# A nanobody against a DUF1330 domain-containing protein

The target is a DUF1330 domain-containing protein from Actinomycetota.

Target sequence: MAAYLVGIQTIVDSDALNRYIKAALPSMSEFGAKPLAVDLHAEVLEGTQKPPGSRVVIVEFESKEKLLAWYNSDGYQIAMRERVGALDGFALIADGLPT

Starting nanobody, numbered sequentially along the chain: EVQLVESGGGLVQAGGSLRLSCAASGSDDVFYESRWYRQAPGKQRELVASILLGLTTKYVDSVKGRFTISRDNAENTLYLQMNSLKPEDTAVYYCWDSPAVNPDDYYWGQGTQVTVSS

In silico complex, binder last:
Amino acid sequence: MAAYLVGIQTIVDSDALNRYIKAALPSMSEFGAKPLAVDLHAEVLEGTQKPPGSRVVIVEFESKEKLLAWYNSDGYQIAMRERVGALDGFALIADGLPT
Amino acid sequence: EVQLVESGGGLVQAGGSLRLSCAASGSDDVFYESRWYRQAPGKQRELVASILLGLTTKYVDSVKGRFTISRDNAENTLYLQMNSLKPEDTAVYYCWDSPAVNPDDYYWGQGTQVTVSS
Repeated sequence: MAAYLVGIQTIVDSDALNRYIKAALPSMSEFGAKPLAVDLHAEVLEGTQKPPGSRVVIVEFESKEKLLAWYNSDGYQIAMRERVGALDGFALIADGLPT
Repeated sequence: EVQLVESGGGLVQAGGSLRLSCAASGSDDVFYESRWYRQAPGKQRELVASILLGLTTKYVDSVKGRFTISRDNAENTLYLQMNSLKPEDTAVYYCWDSPAVNPDDYYWGQGTQVTVSS
């Protein structure tokens, strides 16, 4: 059952974000991350609550176990050091439908 | 400013192979999406292949199984491996890159000629 990393964020420091993405790519490849969307201008379709930003990132993993293994990996955690101050907002996990 | 430079084009017989390269100079940017386009004489430029964050690939149906897009992140170079070439693949091939931190921006290469003779 696939799992999805969903980031909803504002860019605070573009140079830091570039370094973070560059540092994260090897671990994403290692753990089979599949980017599905990167949208800087995501729109609220309905609702009155404001999201923390309009940057929406969706990344598919083959399972929640793989996603968590990636997130906790040494490779990704090193990349996370570059992310400090780059983004505000959150990232969450959503389970995919059974296939 | 980022400059994209294609290379690897040339004349090849049908059934042959070529590998196109696109080097991004003047930048250490990570690219969100990279594409190869082609334009044959008298035709509109068409998408051939794309790669998202160096990971997810897409191809136009006419090249599936014959062409492979890839990116070497260490060299910051985009590739198009073209196998089993046909005369209808004759075109100028252009690379296109969009930076990950600002995917509203994009850059075009100058193009490289590929000519496939029968």

All structures here were modelled, and every effect on binding was predicted from them rather than measured.

## The three binding loops

Round 1 combined Asp28Trp in the binder's CDR1 loop with Val101Ala in CDR3. Asp28 had made a backbone hydrogen bond to target Asn18 and a salt bridge with Lys22, while Val101 lay against target Leu17 and Asn18. Predicted affinity was lower, so the starting design remained the parent. The variant could not be placed reliably. Losing the charge or shrinking the valine could each have weakened its hold on this helix.

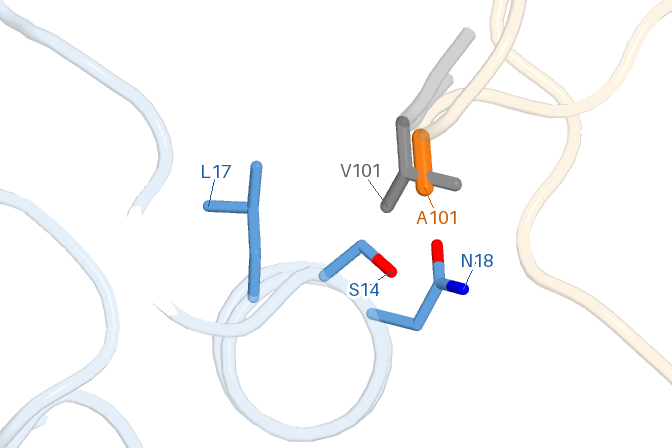
Val101Ala near target Ser14, Leu17 and Asn18, with the old side chain gray, the new one orange and target residues blue. Dashes in these pictures mark polar contacts in a single prediction; the discussion ignores those that don't recur across predictions.

Round 2 introduced Leu55Tyr in CDR2, with Asn102Asp and Asp104His in CDR3. Leu55 had touched target Met28, Ser29 and Pro35, Asn102 had grazed Leu40, and Asp104 had hydrogen-bonded to His41. Computed binding held about level, and the parent stayed. Tyr55 touched Ser29 and hydrogen-bonded to the target's Ala33 backbone, and Asp102 settled against Leu40. However, His104 traded the His41 bond for contact with target Asp39, and binder Pro103 left Leu40. Gains and losses may have cancelled.

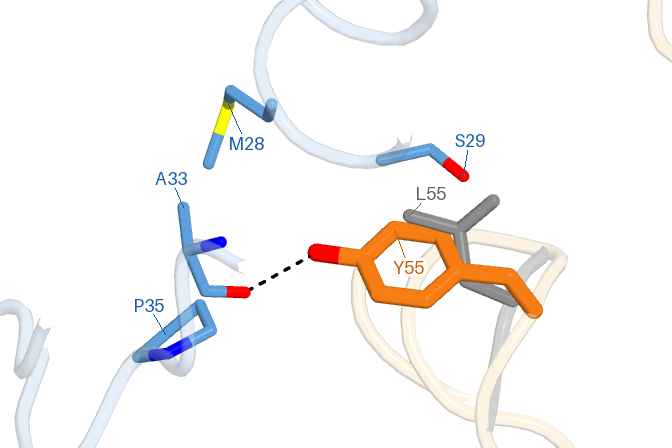
Leu55Tyr near target Met28, Ser29, Ala33 and Pro35, with the old binder overlaid on the new pose.

Round 3 brought together Leu53Phe, Leu55Tyr and Asp105Ile. Leu53 had touched only target Pro35, Leu55 lay on Met28, Ser29 and Pro35, and Asp105 had no lasting contact. The variant outperformed the parent in silico and replaced it. Phe53 extended to target Ile21 and Leu25, and Tyr55 kept the leucine's contacts while adding Ala33 and the backbone hydrogen bond. Ile105 remained out of contact. Fuller coverage of this largely nonpolar surface probably helped, though no change was tested alone.

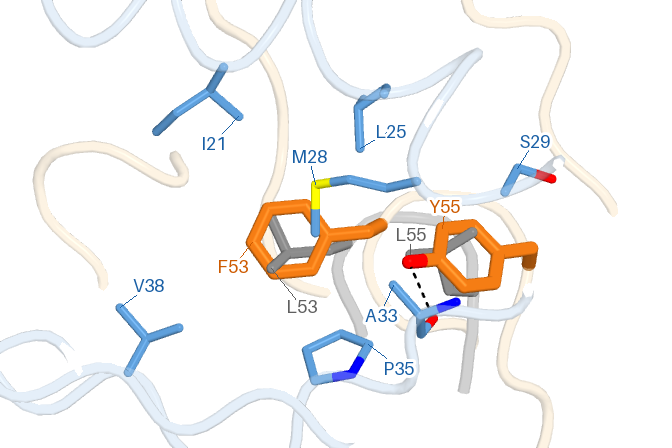
Leu53Phe and Leu55Tyr among target Ile21, Leu25, Met28, Ser29, Ala33 and Pro35.

## CDR2 and the surface around target Pro35

Round 4 paired Phe53Val with Asp104Tyr. Phe53 had spanned target Ile21, Leu25 and Pro35, and Asp104 had both touched and hydrogen-bonded to His41. A large predicted loss followed, and the changes were dropped. No dependable pose emerged. Valine may have been too short for the hydrophobic patch, or tyrosine a poor substitute for the small acidic partner of His41.

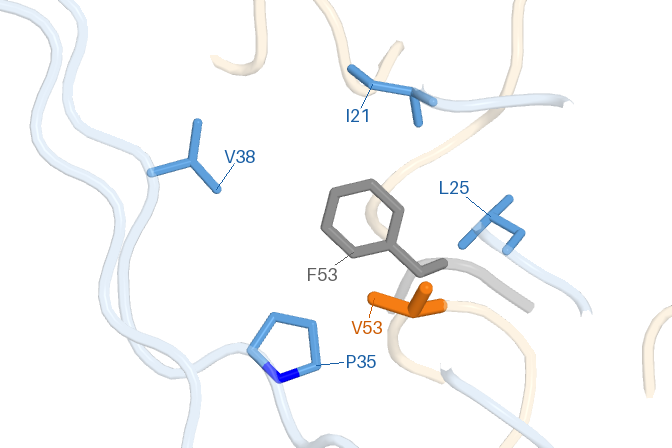
Phe53Val beside target Ile21, Leu25, Pro35 and Val38.

Round 5 tested Tyr32Val and Asn102Asp. In this parent, Tyr32 had no stable target contact and Asn102 only brushed Leu40. Predicted affinity was essentially unchanged, and neither change was kept. Val32 reached target Val38 and Asp102 rested on Leu40, so extra contacts did not automatically bring a gain.

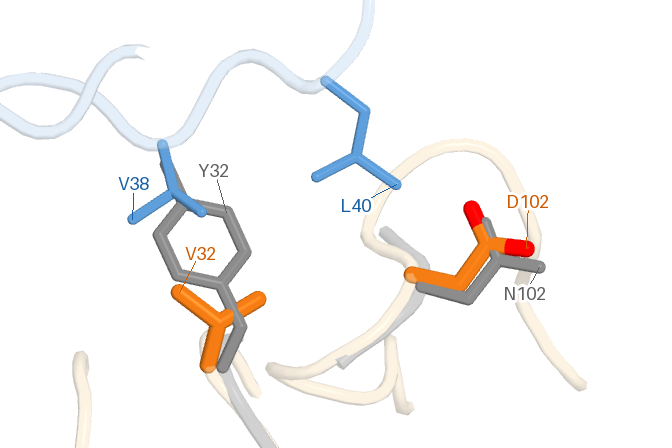
Tyr32Val and Asn102Asp beside target Val38 and Leu40.

In round 6, the changes were Phe53Ala, Tyr55Phe and Val101Gln. The old residues had covered the target's Ile21–Leu25–Pro35 patch, the surface around Ala33, and Leu17 and Asn18, respectively. Computed binding went down sharply, leaving the parent in place. The binder's position was uncertain. It had lost a ring, a hydroxyl and a compact nonpolar side chain together, and any of these might have mattered.

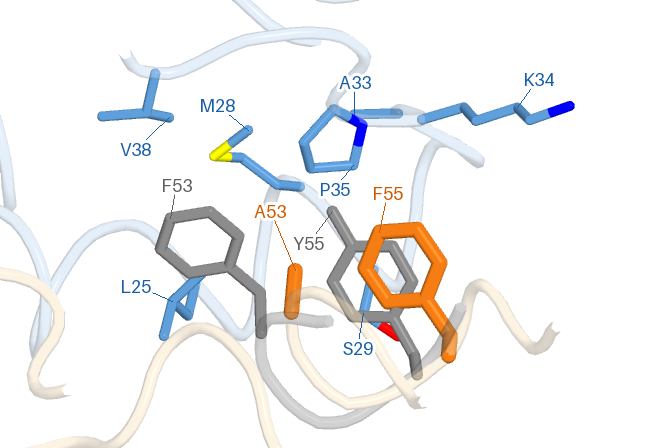
Phe53Ala and Tyr55Phe near target Leu25, Met28, Ser29, Ala33 and Pro35.

Round 7 made Val30Leu and Phe53Leu. Val30 had sat against target Ile21 and Lys22, with a backbone hydrogen bond to Asn18, while Phe53 covered Ile21, Leu25 and Pro35. The pair underperformed badly in silico and was discarded. Modelling gave no trustworthy complex. Since the starting design had accommodated Leu53, suspicion fell more on Leu30, which branches farther from the backbone than valine and may have fitted the helix poorly.

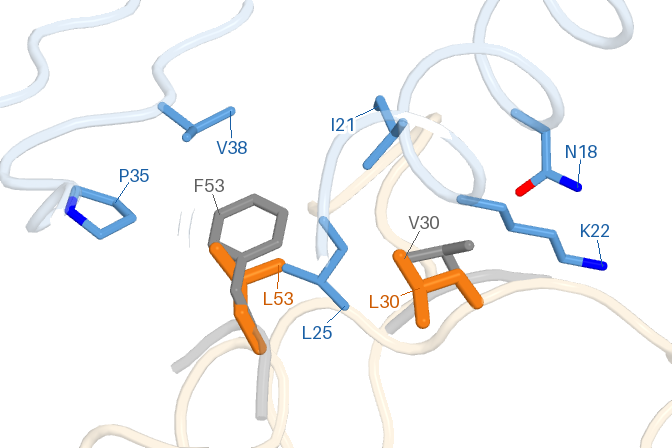
Val30Leu and Phe53Leu near target Asn18, Ile21, Lys22, Leu25 and Pro35.

Round 8 combined Tyr55Asn with Pro103Ile. Tyr55 had touched target Met28, Ser29, Ala33 and Pro35 and bonded to the Ala33 backbone, and Pro103 had rested on Val38 and Leu40. The result was a predicted loss, so the parent stood. Ile103 preserved both proline contacts, but Asn55 merely skimmed Ser29. The likelier cause was that asparagine, although polar, lacked tyrosine's reach and broad face.

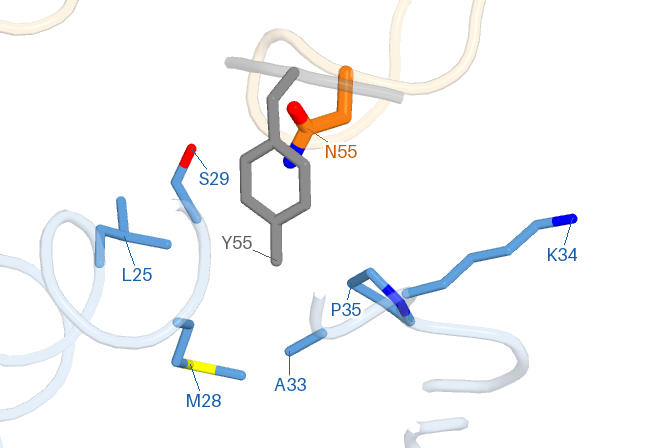
Tyr55Asn near target Met28, Ser29, Ala33 and Pro35.

Round 9 tried Phe53Arg and Pro103Gly, replacing the ring on target Ile21, Leu25 and Pro35 and the proline on Val38 and Leu40. Predicted affinity was much lower, and both were set aside. No binding mode could be assigned with confidence. Arginine would bring charge to a hydrophobic patch, while glycine would remove contact surface and loosen CDR3.

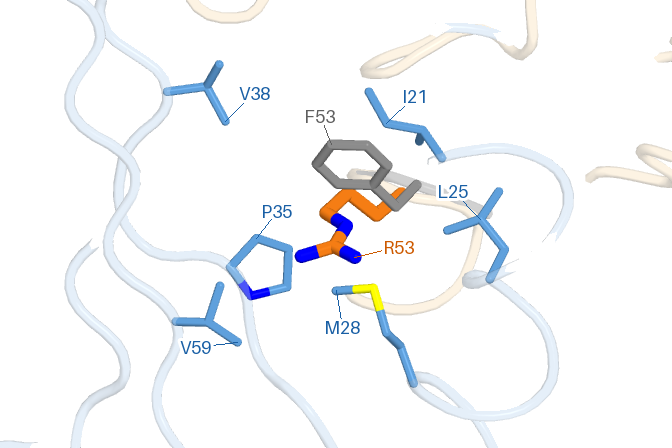
Phe53Arg near target Ile21, Leu25 and Pro35, with the variant overlaid on the earlier design's pose.

Round 10 changed two neighbours, Tyr55Lys and Thr56Ser. Tyr55 had covered target Met28, Ser29, Ala33 and Pro35, whereas Thr56 only lightly met Lys34 and Pro35. Computed binding went down, and the parent was retained. Lys55 hydrogen-bonded to the target's Ser29 backbone, Ser56 made no stable contact, and binder Asp28 regained its salt bridge with Lys22. These polar interactions apparently could not make up for the tyrosine's packing and its Ala33 bond.

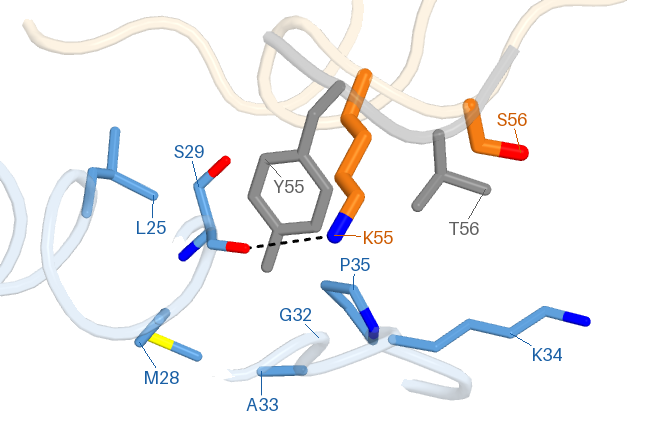
Tyr55Lys and Thr56Ser near target Ser29, Ala33, Lys34 and Pro35.

## Around target Val38 and Leu40

Round 11 joined Tyr32Trp to Asp104Pro. Tyr32 had lacked a lasting contact, and Asp104 had hydrogen-bonded to target His41. This variant fell far below the parent in silico and was not kept. Its placement was unresolved. Tryptophan may have been too bulky near target Val38, and proline would both remove the hydrogen-bonding side chain and constrain the loop.

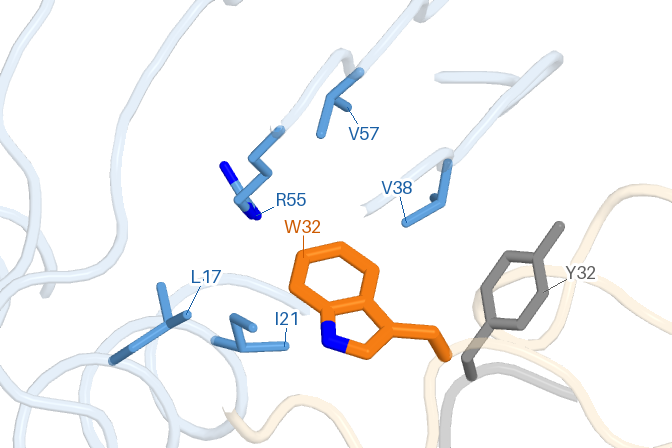
Tyr32Trp near target Leu17, Ile21, Val38, Arg55 and Val57.

Round 12 applied Phe53Leu and Pro103Arg. Phe53 had touched target Ile21, Leu25 and Pro35, and Pro103 had touched Val38 and Leu40. The predicted loss was large, and the parent stayed. Leu53 kept Leu25 and Pro35 but not Ile21. Arg103 still touched Leu40 but swapped packing against Val38 for a hydrogen bond to its backbone. A long, charged side chain probably suited this nonpolar spot poorly.

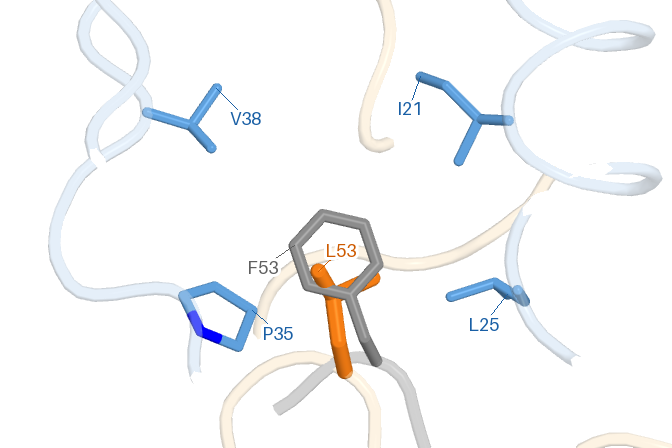
Phe53Leu beside target Ile21, Leu25, Pro35 and Val38.

Round 13 paired Tyr32Leu with Phe53Leu. Again, Tyr32 had no steady partner and Phe53 spanned target Ile21, Leu25 and Pro35. Predicted affinity was higher, making this the new parent. Leu32 met target Val38, Leu53 held Leu25 and Pro35, and binder Leu52 gained contact with Pro35. Leucine at 32 may have filled the space better than valine had, though its effect was not isolated. Because Leu53 also appeared here, the losses in rounds 7 and 12 pointed more toward Leu30 and Arg103.

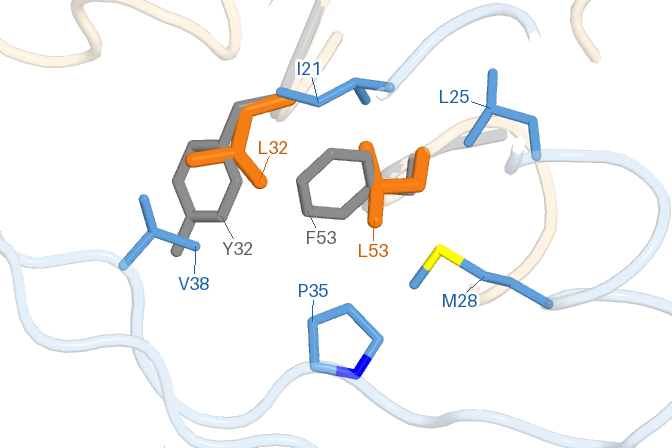
Tyr32Leu and Phe53Leu near target Ile21, Leu25, Pro35 and Val38.

## The target helix bearing Asn18 and Ile21

Round 14 introduced Asp28His and Ala100His. Asp28 had made backbone hydrogen bonds to target Asn18 and Lys22, and Ala100 had nestled against Ile21. Computed binding dropped steeply, so neither was carried forward. His28 had no stable contact. His100 touched target Ser14 and Asn18 and hydrogen-bonded to Asp15, but left Ile21. Binder Val101 lost Asn18, while Tyr55 gained Pro35. The larger side chains may have displaced the loops from the helix.

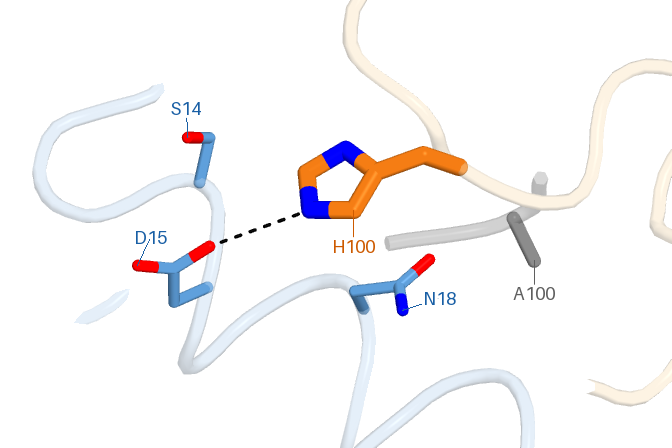
Ala100His near target Ser14, Asp15 and Asn18, with the old binder overlaid on the new pose.

Round 15 comprised Asp28Gln, Val30Asn and Leu53Phe. Asp28 had bonded to target Asn18 and Lys22, Val30 had bonded to Asn18 and touched Ile21, Lys22 and Leu25, and Leu53 lay on Leu25 and Pro35. Predicted affinity was far lower, and the parent remained. Gln28 kept only the Asn18 bond, and Phe53 added no contact. Asn30 formed extra hydrogen bonds to Asn18 but lost Leu25. Placing an amide against Ile21 and removing the acid near Lys22 plausibly cost more than those bonds returned.

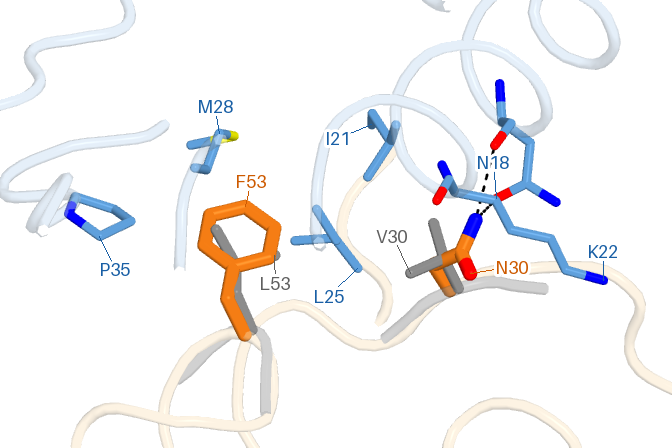
Val30Asn and Leu53Phe near target Asn18, Ile21, Lys22, Leu25 and Pro35.

Round 16 tested Leu53His and Val101Met. Leu53 had touched target Leu25 and Pro35, and Val101 had touched Leu17 and Asn18. The variant underperformed by a wide margin in silico and was dropped. With no reliable pose, the cause was unclear: histidine may have been too polar, or methionine too long.

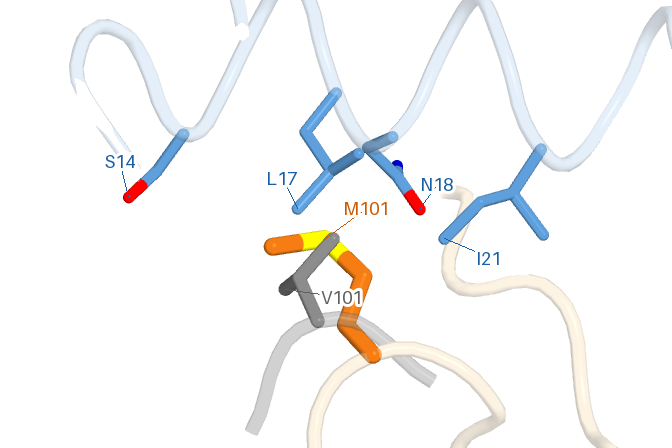
Val101Met near target Ser14, Leu17, Asn18 and Ile21.

Round 17 combined Val30Ile, Leu53Phe and Tyr55Phe. Val30 had lain along the target helix from Asn18 to Leu25, Leu53 on Leu25 and Pro35, and Tyr55 on Ser29 and Ala33 with its backbone hydrogen bond. Computed binding went down, and the parent was kept. Ile30 preserved valine's contacts and Phe53 added Ile21, but Phe55 touched only Pro35, and binder Asp28 lost its bond to Lys22. The missing tyrosine hydroxyl was a likely contributor.

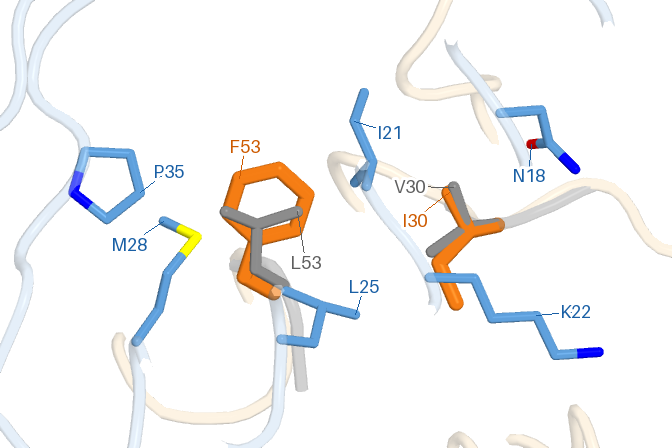
Val30Ile and Leu53Phe near target Asn18, Ile21, Lys22, Leu25 and Pro35.

## What the target wants from a binder

The best design came from round 13 and differed from the start by Tyr32Leu, Leu55Tyr and Asp105Ile. Its predicted affinity was much higher, although confidence in the modelled interface was only moderate.

Final nanobody: EVQLVESGGGLVQAGGSLRLSCAASGSDDVFLESRWYRQAPGKQRELVASILLGYTTKYVDSVKGRFTISRDNAENTLYLQMNSLKPEDTAVYYCWDSPAVNPDIYYWGQGTQVTVSS

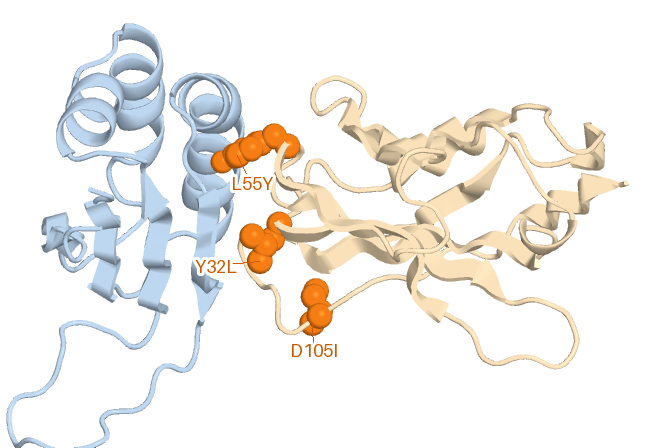
The whole final complex, with the target pale blue, the binder pale orange and side chains differing from the start as orange spheres.

The predictions favored a nonpolar center of moderately sized side chains. Binder Leu32 met target Val38, Leu52 met Pro35, and position 53 took leucine or phenylalanine against Leu25 and Pro35. Compact Val30, Ala100 and Val101 fitted the helix carrying target Leu17, Asn18 and Ile21, while Pro103 covered Val38 and Leu40.

Around this center, they favored tyrosine at binder position 55 for the target's Ala33 backbone, aspartate at 28 near Lys22, and aspartate at 104 for His41. Ile105 made no stable contact, so its value remained unknown.

The models argued against small, polar or charged residues at 53, arginine or glycine at 103, bulkier residues along the helix, and giving up Tyr55. Since changes always came in groups, these preferences are inferences, but new hydrogen bonds repeatedly failed to raise predicted affinity when nonpolar packing was lost alongside them.